The target was a DUF5301 domain-containing protein from Paenibacillus.

Target sequence: MDKIDATEITSIEILKSSNDEQIKVDDPKVIEKIIHEFSDVKLRRSNASEKPTETYWISLFVNKGLRFGLNLTDTNFLYITDLASKNKYHSGNFKITSKFDGESITSLFK

Starting minibinder sequence: SSYRVLLNLVQAQLVILDNILEGYEVDEEEAQDAINLIYRDLGGDTEMFDDVIAILEKIANGEEYSKEEVEKAYNIAKEIKERAEKALAQ

In silico complex, binder last:
């Protein structure tokens, strides 16, 4: 299900919702690490609405165009928004069902 | 900070609404997921999205809706997007 081409993503912006901290990542090695962690997860579509205590908005850019929006919760839910795809990727909420700690995201914040 | 959250939310909403206006099917689970996202991030202060939520609820429940209702919701989401973009550019 993960059709994100890491070589096309030129920057990632991450907003930590609890304190409005925002960082921008444009180092290709860090971008590839983030994409790799999310590409390897197993997902199950879920309508559950658990109230999280932390969310991250993760915006994946191709140049100046937003390509994907990801909302990751501390309860391992992931909402995916595919903003431009000829393959008609669908937005949706998913539960992460594989081992996932989100270290590629959380390690960027102090 | 709230403008970045609003921008992200309306972009998700616009994907769904645009698909409906282009004649593509949006299933009940997609609509419910979009509703849940709005409440997840706004914590109950969702008044500005009332018309968008109303359309999404109809889709999630398999109810009938008009093209005019979808167009109204689409225009509201576009206005919020444009306002958020302008605020973030300052």
């Amino acid at each position: 299900m993960d059709k994100i081409d890491a070589t096309e993503i030129t920057s990632i912006e991450i907003l930590k919702s609890s304190n409005d901290e925002q960082i921008k990542v444009d180092d290709p090695k860090v971008i590839e690490k983030i994409i790799h962690e999310f590409s390897d997860v197993k997902l199950r579509r879920s309508n559950a609405s658990e109230k999280p205590t932390e969310t991250y908005w993760i915006s994946l850019f191709v140049n100046k165009g937003l390509r994907f929006g990801l909302n990751l919760t501390d309860t391992n839910f992931l909402y995916i928004t595919d903003l431009a795809s000829k393959n008609k990727y669908h937005s949706g909420n998913f539960k992460i069902t594989s081992k996932f700690d989100g270290e590629s995201i959380t390690s960027l914040f102090k | 900070s709230s403008y970045r959250v609003l921008l992200n939310l309306v972009q998700a909403q616009l994907v769904i609404l645009d698909n409906i206006l282009e004649g593509y099917e949006v299933d009940e689970e997609e609509a419910q997921d979009a509703i849940n996202l709005i409440y997840r991030d706004l914590g109950g202060d969702t008044e500005m999205f009332d018309d968008v939520i109303a359309i999404l609820e109809k889709i999630a429940n398999g109810e009938e809706y008009s093209k005019e209702e979808v167009e109204k919701a689409y225009n509201i989401a576009k206005e919020i997007k444009e306002r958020a973009e302008k605020a973030l550019a300052q």

All structures and binding effects described here are model predictions, and experiments might show something different.

## Design 1: Leu37→Met

Leu37, in helix 2 of the binder, lay against target Trp57, Asn71 and Tyr79. The predicted interaction between the target and the Leu37→Met variant suffered. The variant could not be placed reliably on the target, and the starting design was retained. Branched leucine may have suited this largely aromatic patch better than the longer, more flexible methionine.

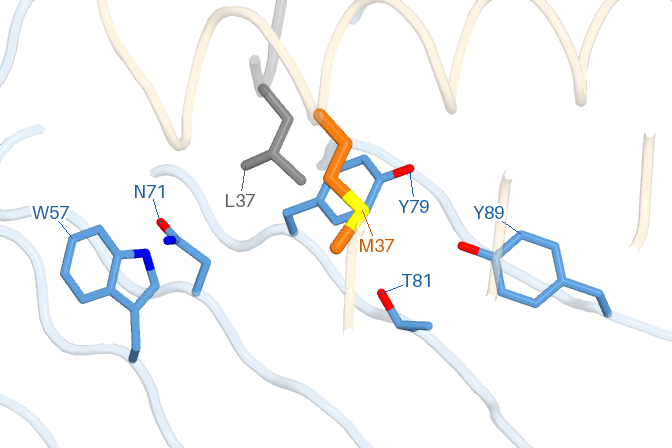
Binder edit Leu37→Met, with the old side chain in gray, the new one in orange and target residues, including Trp57, Asn71 and Tyr79, in blue. These views use one predicted model apiece and draw its polar contacts as dashes; the description keeps to bonds found in a majority of the models.

## Design 2: Glu29→Asp

Binder Glu29, in helix 2, formed a salt bridge with target Arg45. Predicted affinity after Glu29→Asp was reduced, and the binding geometry became uncertain. Aspartate kept the negative charge but was shorter by a methylene group, so it may have reached the arginine less easily.

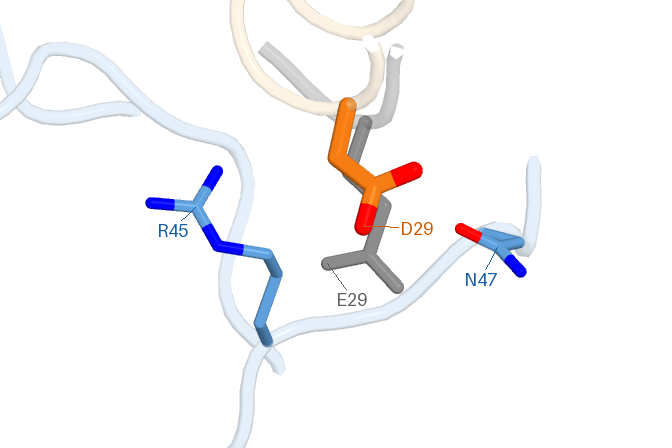
Binder edit Glu29→Asp beside target Arg45 and Asn47.

## Design 3: Arg4→Gln

In helix 1, binder Arg4 made a salt bridge with target Glu13 and rested against target Leu15. If Arg4→Gln was made, binding was expected to be poorer. No dependable complex emerged. Glutamine lacked both the charge and the reach of arginine, and either loss could have mattered.

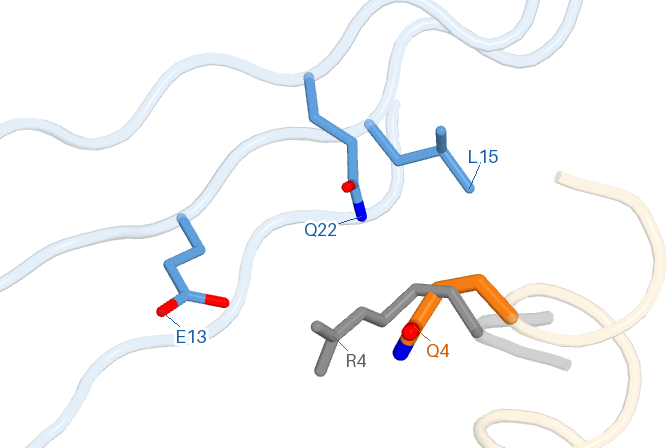
Binder edit Arg4→Gln with target Glu13, Leu15 and Gln22.

## Design 4: Arg40→Glu

Arg40, in binder helix 2, contacted target Pro52 and Thr73 and hydrogen-bonded to target Asn71 and Asn93. When Arg40→Glu was introduced into the best design so far, modelled binding declined. The new contacts could not be assigned, but a shorter, acidic side chain probably could not replace the hydrogen bonds donated by arginine.

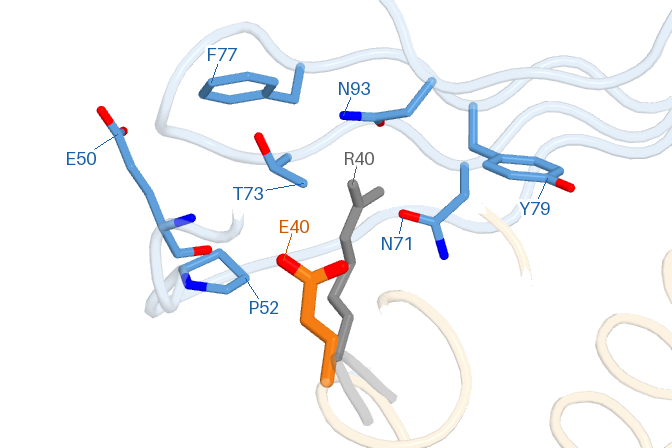
The Arg40→Glu variant overlaid on the earlier pose, near target Glu50, Pro52, Asn71, Thr73 and Asn93.

## Design 5: Asp33→Leu

Binder Asp33, in helix 2, formed a salt bridge with target Arg45, touched target Tyr79, Gly92 and Asn93, and hydrogen-bonded to the backbone of the last. Checked in silico, Asp33→Leu looked like a downgrade. The variant had no well-defined placement. Leucine was similar in shape but could form neither polar interaction, which was the likely cost.

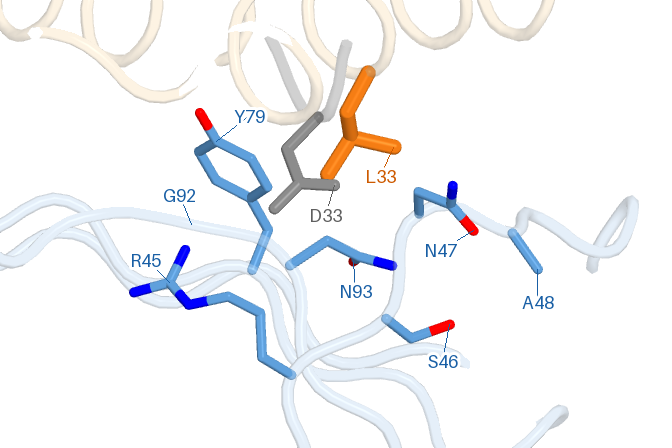
Binder edit Asp33→Leu among target Arg45, Tyr79, Gly92 and Asn93.

## Design 6: Ser1→Asn

Ser1, in the binder's N-terminal loop, touched and hydrogen-bonded to target Asp20. In the presence of Ser1→Asn, predicted binding appeared diminished, and the bound arrangement was unresolved. Asparagine can also donate a hydrogen bond, so the contacts offered no clear explanation.

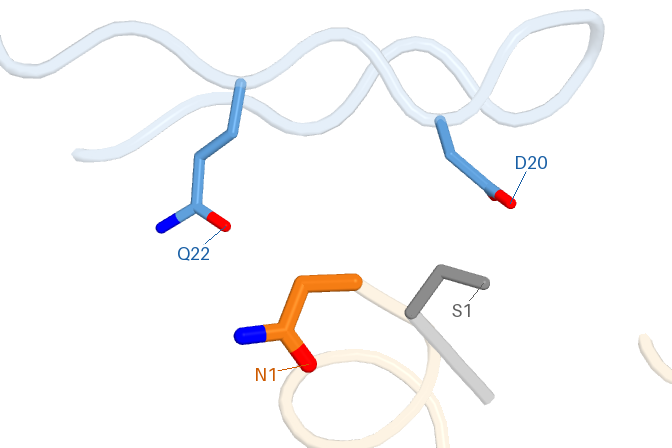
Binder edit Ser1→Asn near target Asp20 and Gln22.

## Design 7: Ile16→Met

Binder Ile16, in helix 1, only grazed target Tyr79. The computed interaction between the target and the Ile16→Met variant suffered. No trustworthy placement was obtained. So marginal a contact hardly explained the result, although the branched isoleucine may have helped to hold the binder's own helices in position.

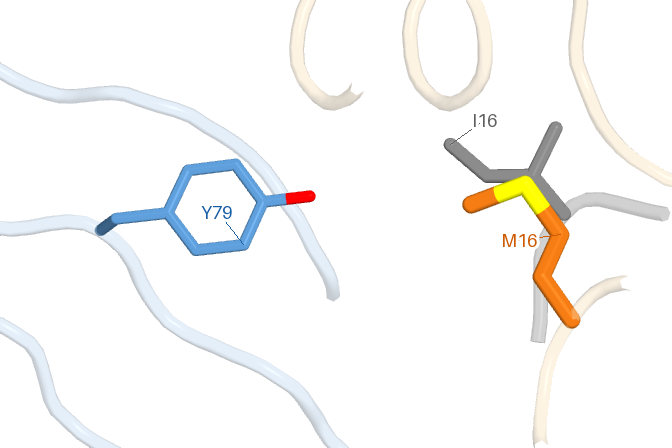
Binder edit Ile16→Met next to target Tyr79.

## Design 8: Ala34→Asn

Ala34, in binder helix 2, also lay at the fringe of target Tyr79. Modelled affinity after Ala34→Asn was reduced, and the variant's position on the target was uncertain. Asparagine is larger, more polar and less favorable in a helix than alanine, so it may have disturbed the local structure.

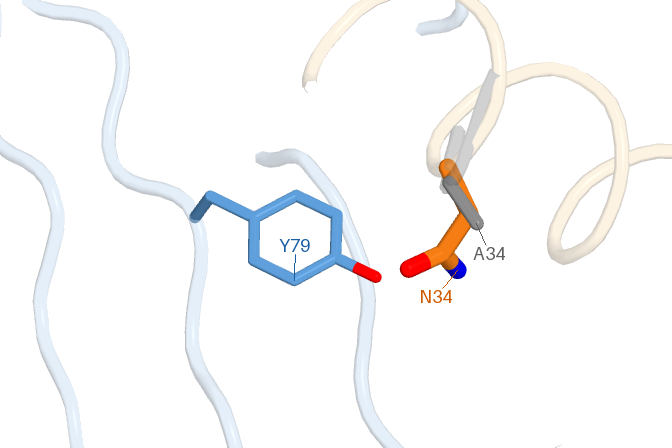
The Ala34→Asn variant superimposed on the earlier pose, with target Tyr79.

## Design 9: Glu30→Arg

Binder Glu30, in helix 2, made only glancing contact with target Arg45 and Ser91. If Glu30→Arg was made, binding was predicted to be poorer. The complex was too uncertain to interpret in detail. A plausible cause was repulsion between the new positive charge and target Arg45.

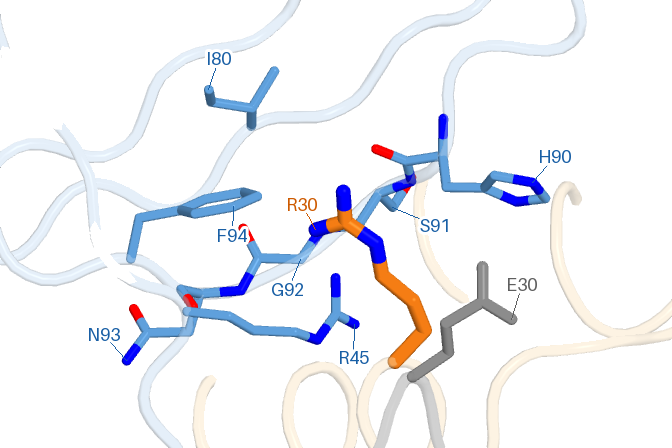
The Glu30→Arg variant overlaid on the earlier pose, near target Arg45, His90 and Ser91.

## Design 10: Leu9→Met

Leu9, in binder helix 1, sat against target Trp57. When Leu9→Met was introduced, computed binding declined, and the starting sequence remained the best design so far. No reliable binding mode was found. Both side chains were hydrophobic, which suggested that shape or flexibility mattered beside the tryptophan.

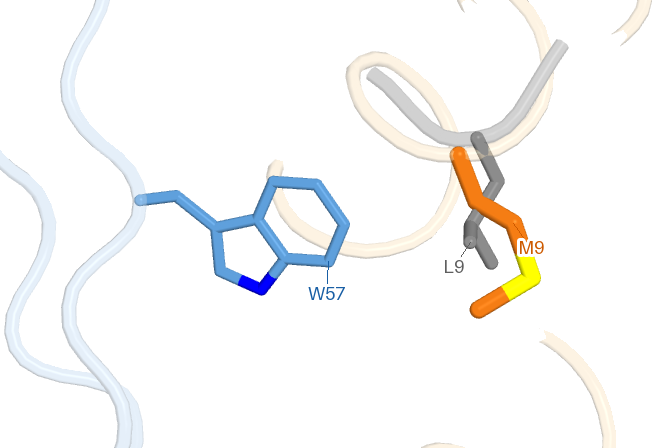
Binder edit Leu9→Met beside target Trp57.

## Design 11: Asn19→Tyr

Binder Asn19, in helix 1, had no persistent contact with the target. Checked in silico, Asn19→Tyr looked like an upgrade, and the edit was carried forward.

The tyrosine lay against Leu83, Lys88 and Tyr89 in a target loop and hydrogen-bonded to the backbone of target Ser85. The binder also shifted, bringing its Val15 and Ile16 against target Tyr89 and its Tyr24 against target Asn87. In exchange, binder Arg4 lost its salt bridge to target Glu13, binder Asn36 its hydrogen bond to the target Asn47 backbone, and binder Leu37 its contact with target Trp57. The large ring probably reached a loop that asparagine could not, and the added packing apparently outweighed these losses.

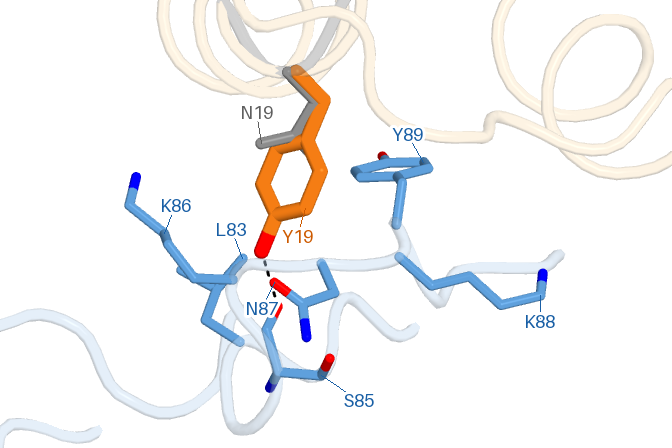
Binder edit Asn19→Tyr, with the old binder overlaid on the new pose, near target Leu83, Ser85, Lys88 and Tyr89.

## Design 12: Leu37→Tyr

In the best design so far, binder Leu37 contacted target Tyr79 from helix 2. In the presence of Leu37→Tyr, predicted binding appeared greatly diminished. The variant could not be positioned with confidence, and leucine was kept. The ring may have been too bulky for the site. Together with the methionine result, this suggested a need for leucine's particular shape.

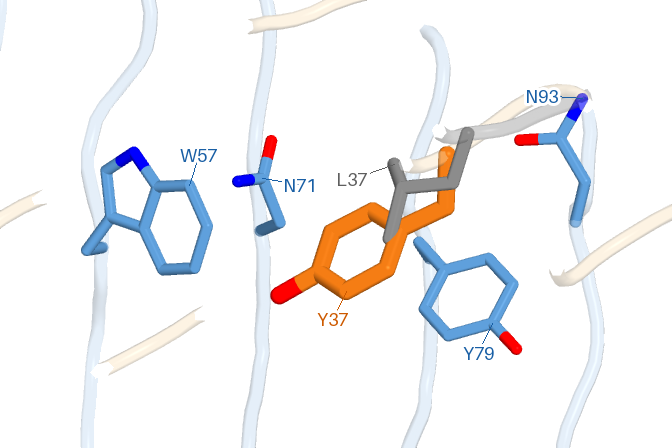
Binder edit Leu37→Tyr among target Trp57, Asn71, Tyr79 and Asn93.

## Design 13: Asn8→Pro

Binder Asn8, within helix 1, rested against target Trp57. The modelled interaction between the target and the Asn8→Pro variant suffered severely, and no credible complex was obtained. Proline lacks the backbone amide hydrogen needed for helical hydrogen bonding, so it probably distorted a stretch of helix that faced the target.

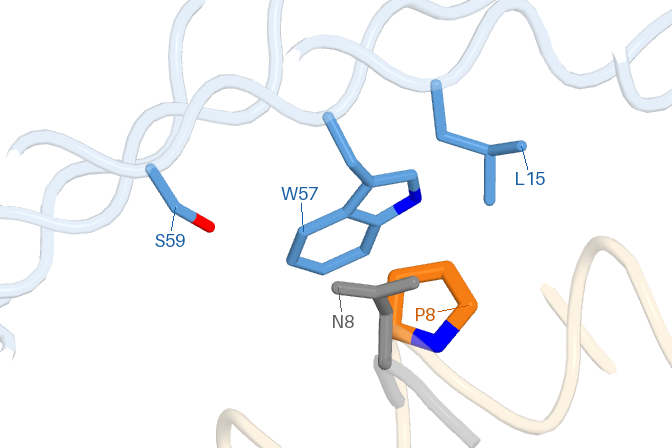
Binder edit Asn8→Pro with target Leu15, Trp57 and Ser59.

## Design 14: Val5→Leu

Val5, early in binder helix 1, touched target Ser17. Predicted affinity after Val5→Leu was greatly improved, and this variant, which retained Tyr19, became the best design so far.

The leucine met Leu15 on a target strand. Nearby, binder Arg4 gained contact with target Gln22, binder Asn8 a hydrogen bond to target Ser59, and binder Ala12 contact with target Thr81. Binder Tyr24 lost contact with target Lys86, while binder Glu25 lost both its contact with target Lys88 and a backbone hydrogen bond with target Tyr89. Leucine's extra length probably let it reach a hydrophobic partner, and its greater helix propensity may also have helped to seat helix 1.

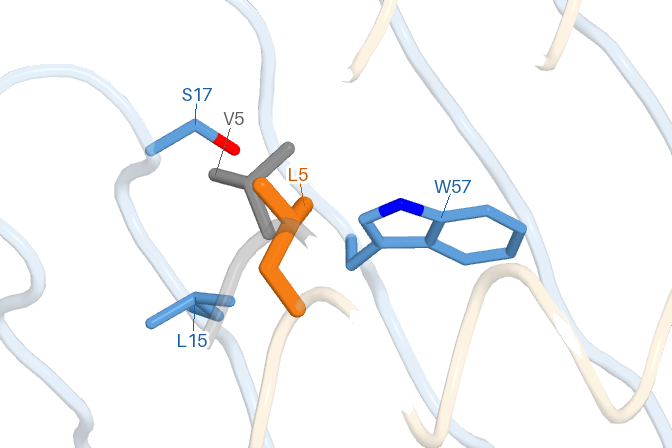
Binder edit Val5→Leu near target Leu15, Ser17 and Trp57.

## Design 15: Arg40→His

Binder Arg40 now lay against target Pro52, Thr55 and Thr73 and still hydrogen-bonded to target Asn71 and Asn93. If Arg40→His was made, binding was expected to be much poorer.

Histidine kept only the contact with target Pro52. Hydrogen bonds were also lost between binder Ser2 and target Asp20, and between target Asn47 and both Asp33 and the Glu29 backbone of the binder. The compact ring was probably too short to reach arginine's polar partners.

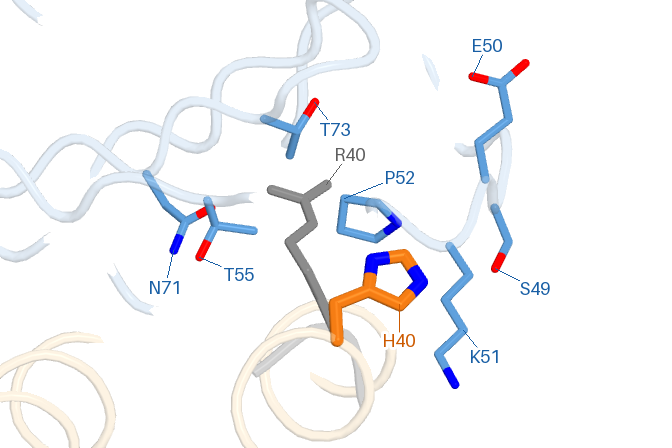
Binder edit Arg40→His with target Pro52, Thr55, Asn71 and Thr73.

## Design 16: Arg40→Asn

The same binder arginine, with its hydrogen bonds to target Asn71 and Asn93, was next replaced by a small amide. When Arg40→Asn was introduced into the best design so far, predicted binding declined.

Asparagine likewise touched only target Pro52, and hydrogen bonds linking binder Glu29, Asp33 and Asn36 to target Asn47 disappeared. Glutamate, histidine and asparagine were all polar but shorter than arginine, suggesting that the site needed length as well as hydrogen-bond donors. Arginine was retained.

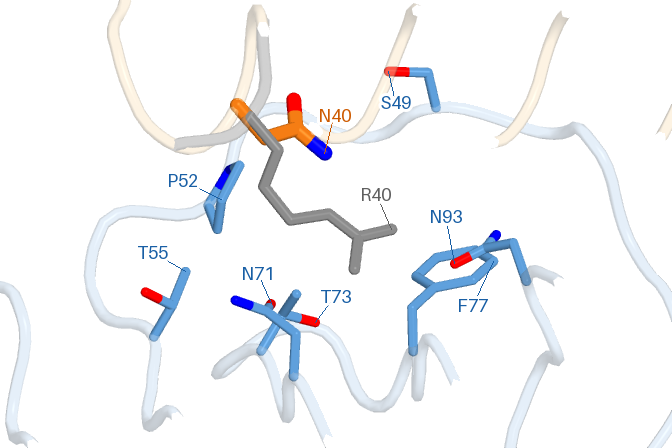
Binder edit Arg40→Asn with target Pro52, Thr55, Asn71, Thr73 and Asn93.

## Design 17: Ile16→Val

Binder Ile16, in helix 1, rested against target Tyr89. Checked in silico, Ile16→Val looked like a major downgrade, and the edit was not kept.

Valine made no lasting contact with the target. Binder Val15 also lost target Tyr89, binder Arg4 lost target Leu15, and binder Ser2 lost its hydrogen bond to target Asp20, although binder Glu29 gained contact with target Arg45. Shortening the side chain by a single carbon probably left it short of the tyrosine ring and loosened the seating of helix 1.

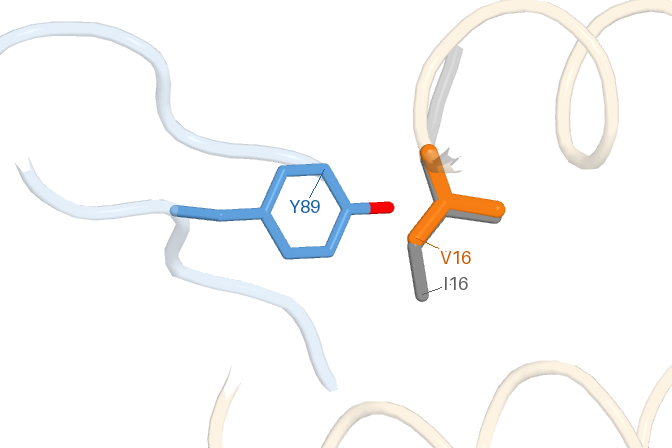
Binder edit Ile16→Val, with the old binder superimposed on the new pose, beside target Tyr89.

## Final design and target preferences

The best design overall carried Val5→Leu/Asn19→Tyr. It was predicted to bind far better than the starting design, and its interface was modelled with confidence.

Final sequence: SSYRLLLNLVQAQLVILDYILEGYEVDEEEAQDAINLIYRDLGGDTEMFDDVIAILEKIANGEEYSKEEVEKAYNIAKEIKERAEKALAQ

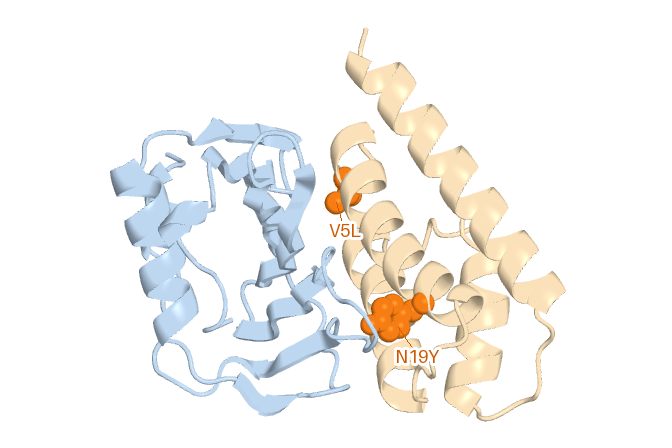
The whole final complex, with the target in pale blue, the binder in pale orange and the Val5→Leu/Asn19→Tyr side chains as orange spheres.

Along helix 1, the predictions favored side chains large enough to reach hydrophobic target surfaces: leucine at binder position 5 for target Leu15, isoleucine at 16 for target Tyr89, and tyrosine at 19 for the same target loop. In the final complex, binder Tyr19 lay against target Lys88 and Tyr89 and hydrogen-bonded to the latter's backbone. Binder Arg4, Asn8, Ala12 and Val15 completed this face.

Along helix 2, they favored leucine at binder position 37, against target Trp57, Asn71 and Tyr79, flanked by polar anchors. These were aspartate at 33, paired with target Arg45, and arginine at 40, reaching target Asn71 and Asn93. Binder Asp41 hydrogen-bonded to target Trp57 and Asn71 but was never varied.

The predictions disfavored shorter residues at binder position 40, valine at 16, tyrosine at 37 and proline within helix 1. In the starting design, they also disfavored methionine in place of branched hydrophobic residues, and shortening, removing or reversing the charge of the acidic side chains near target Arg45, though the uncertain structures of those variants left the reasons tentative.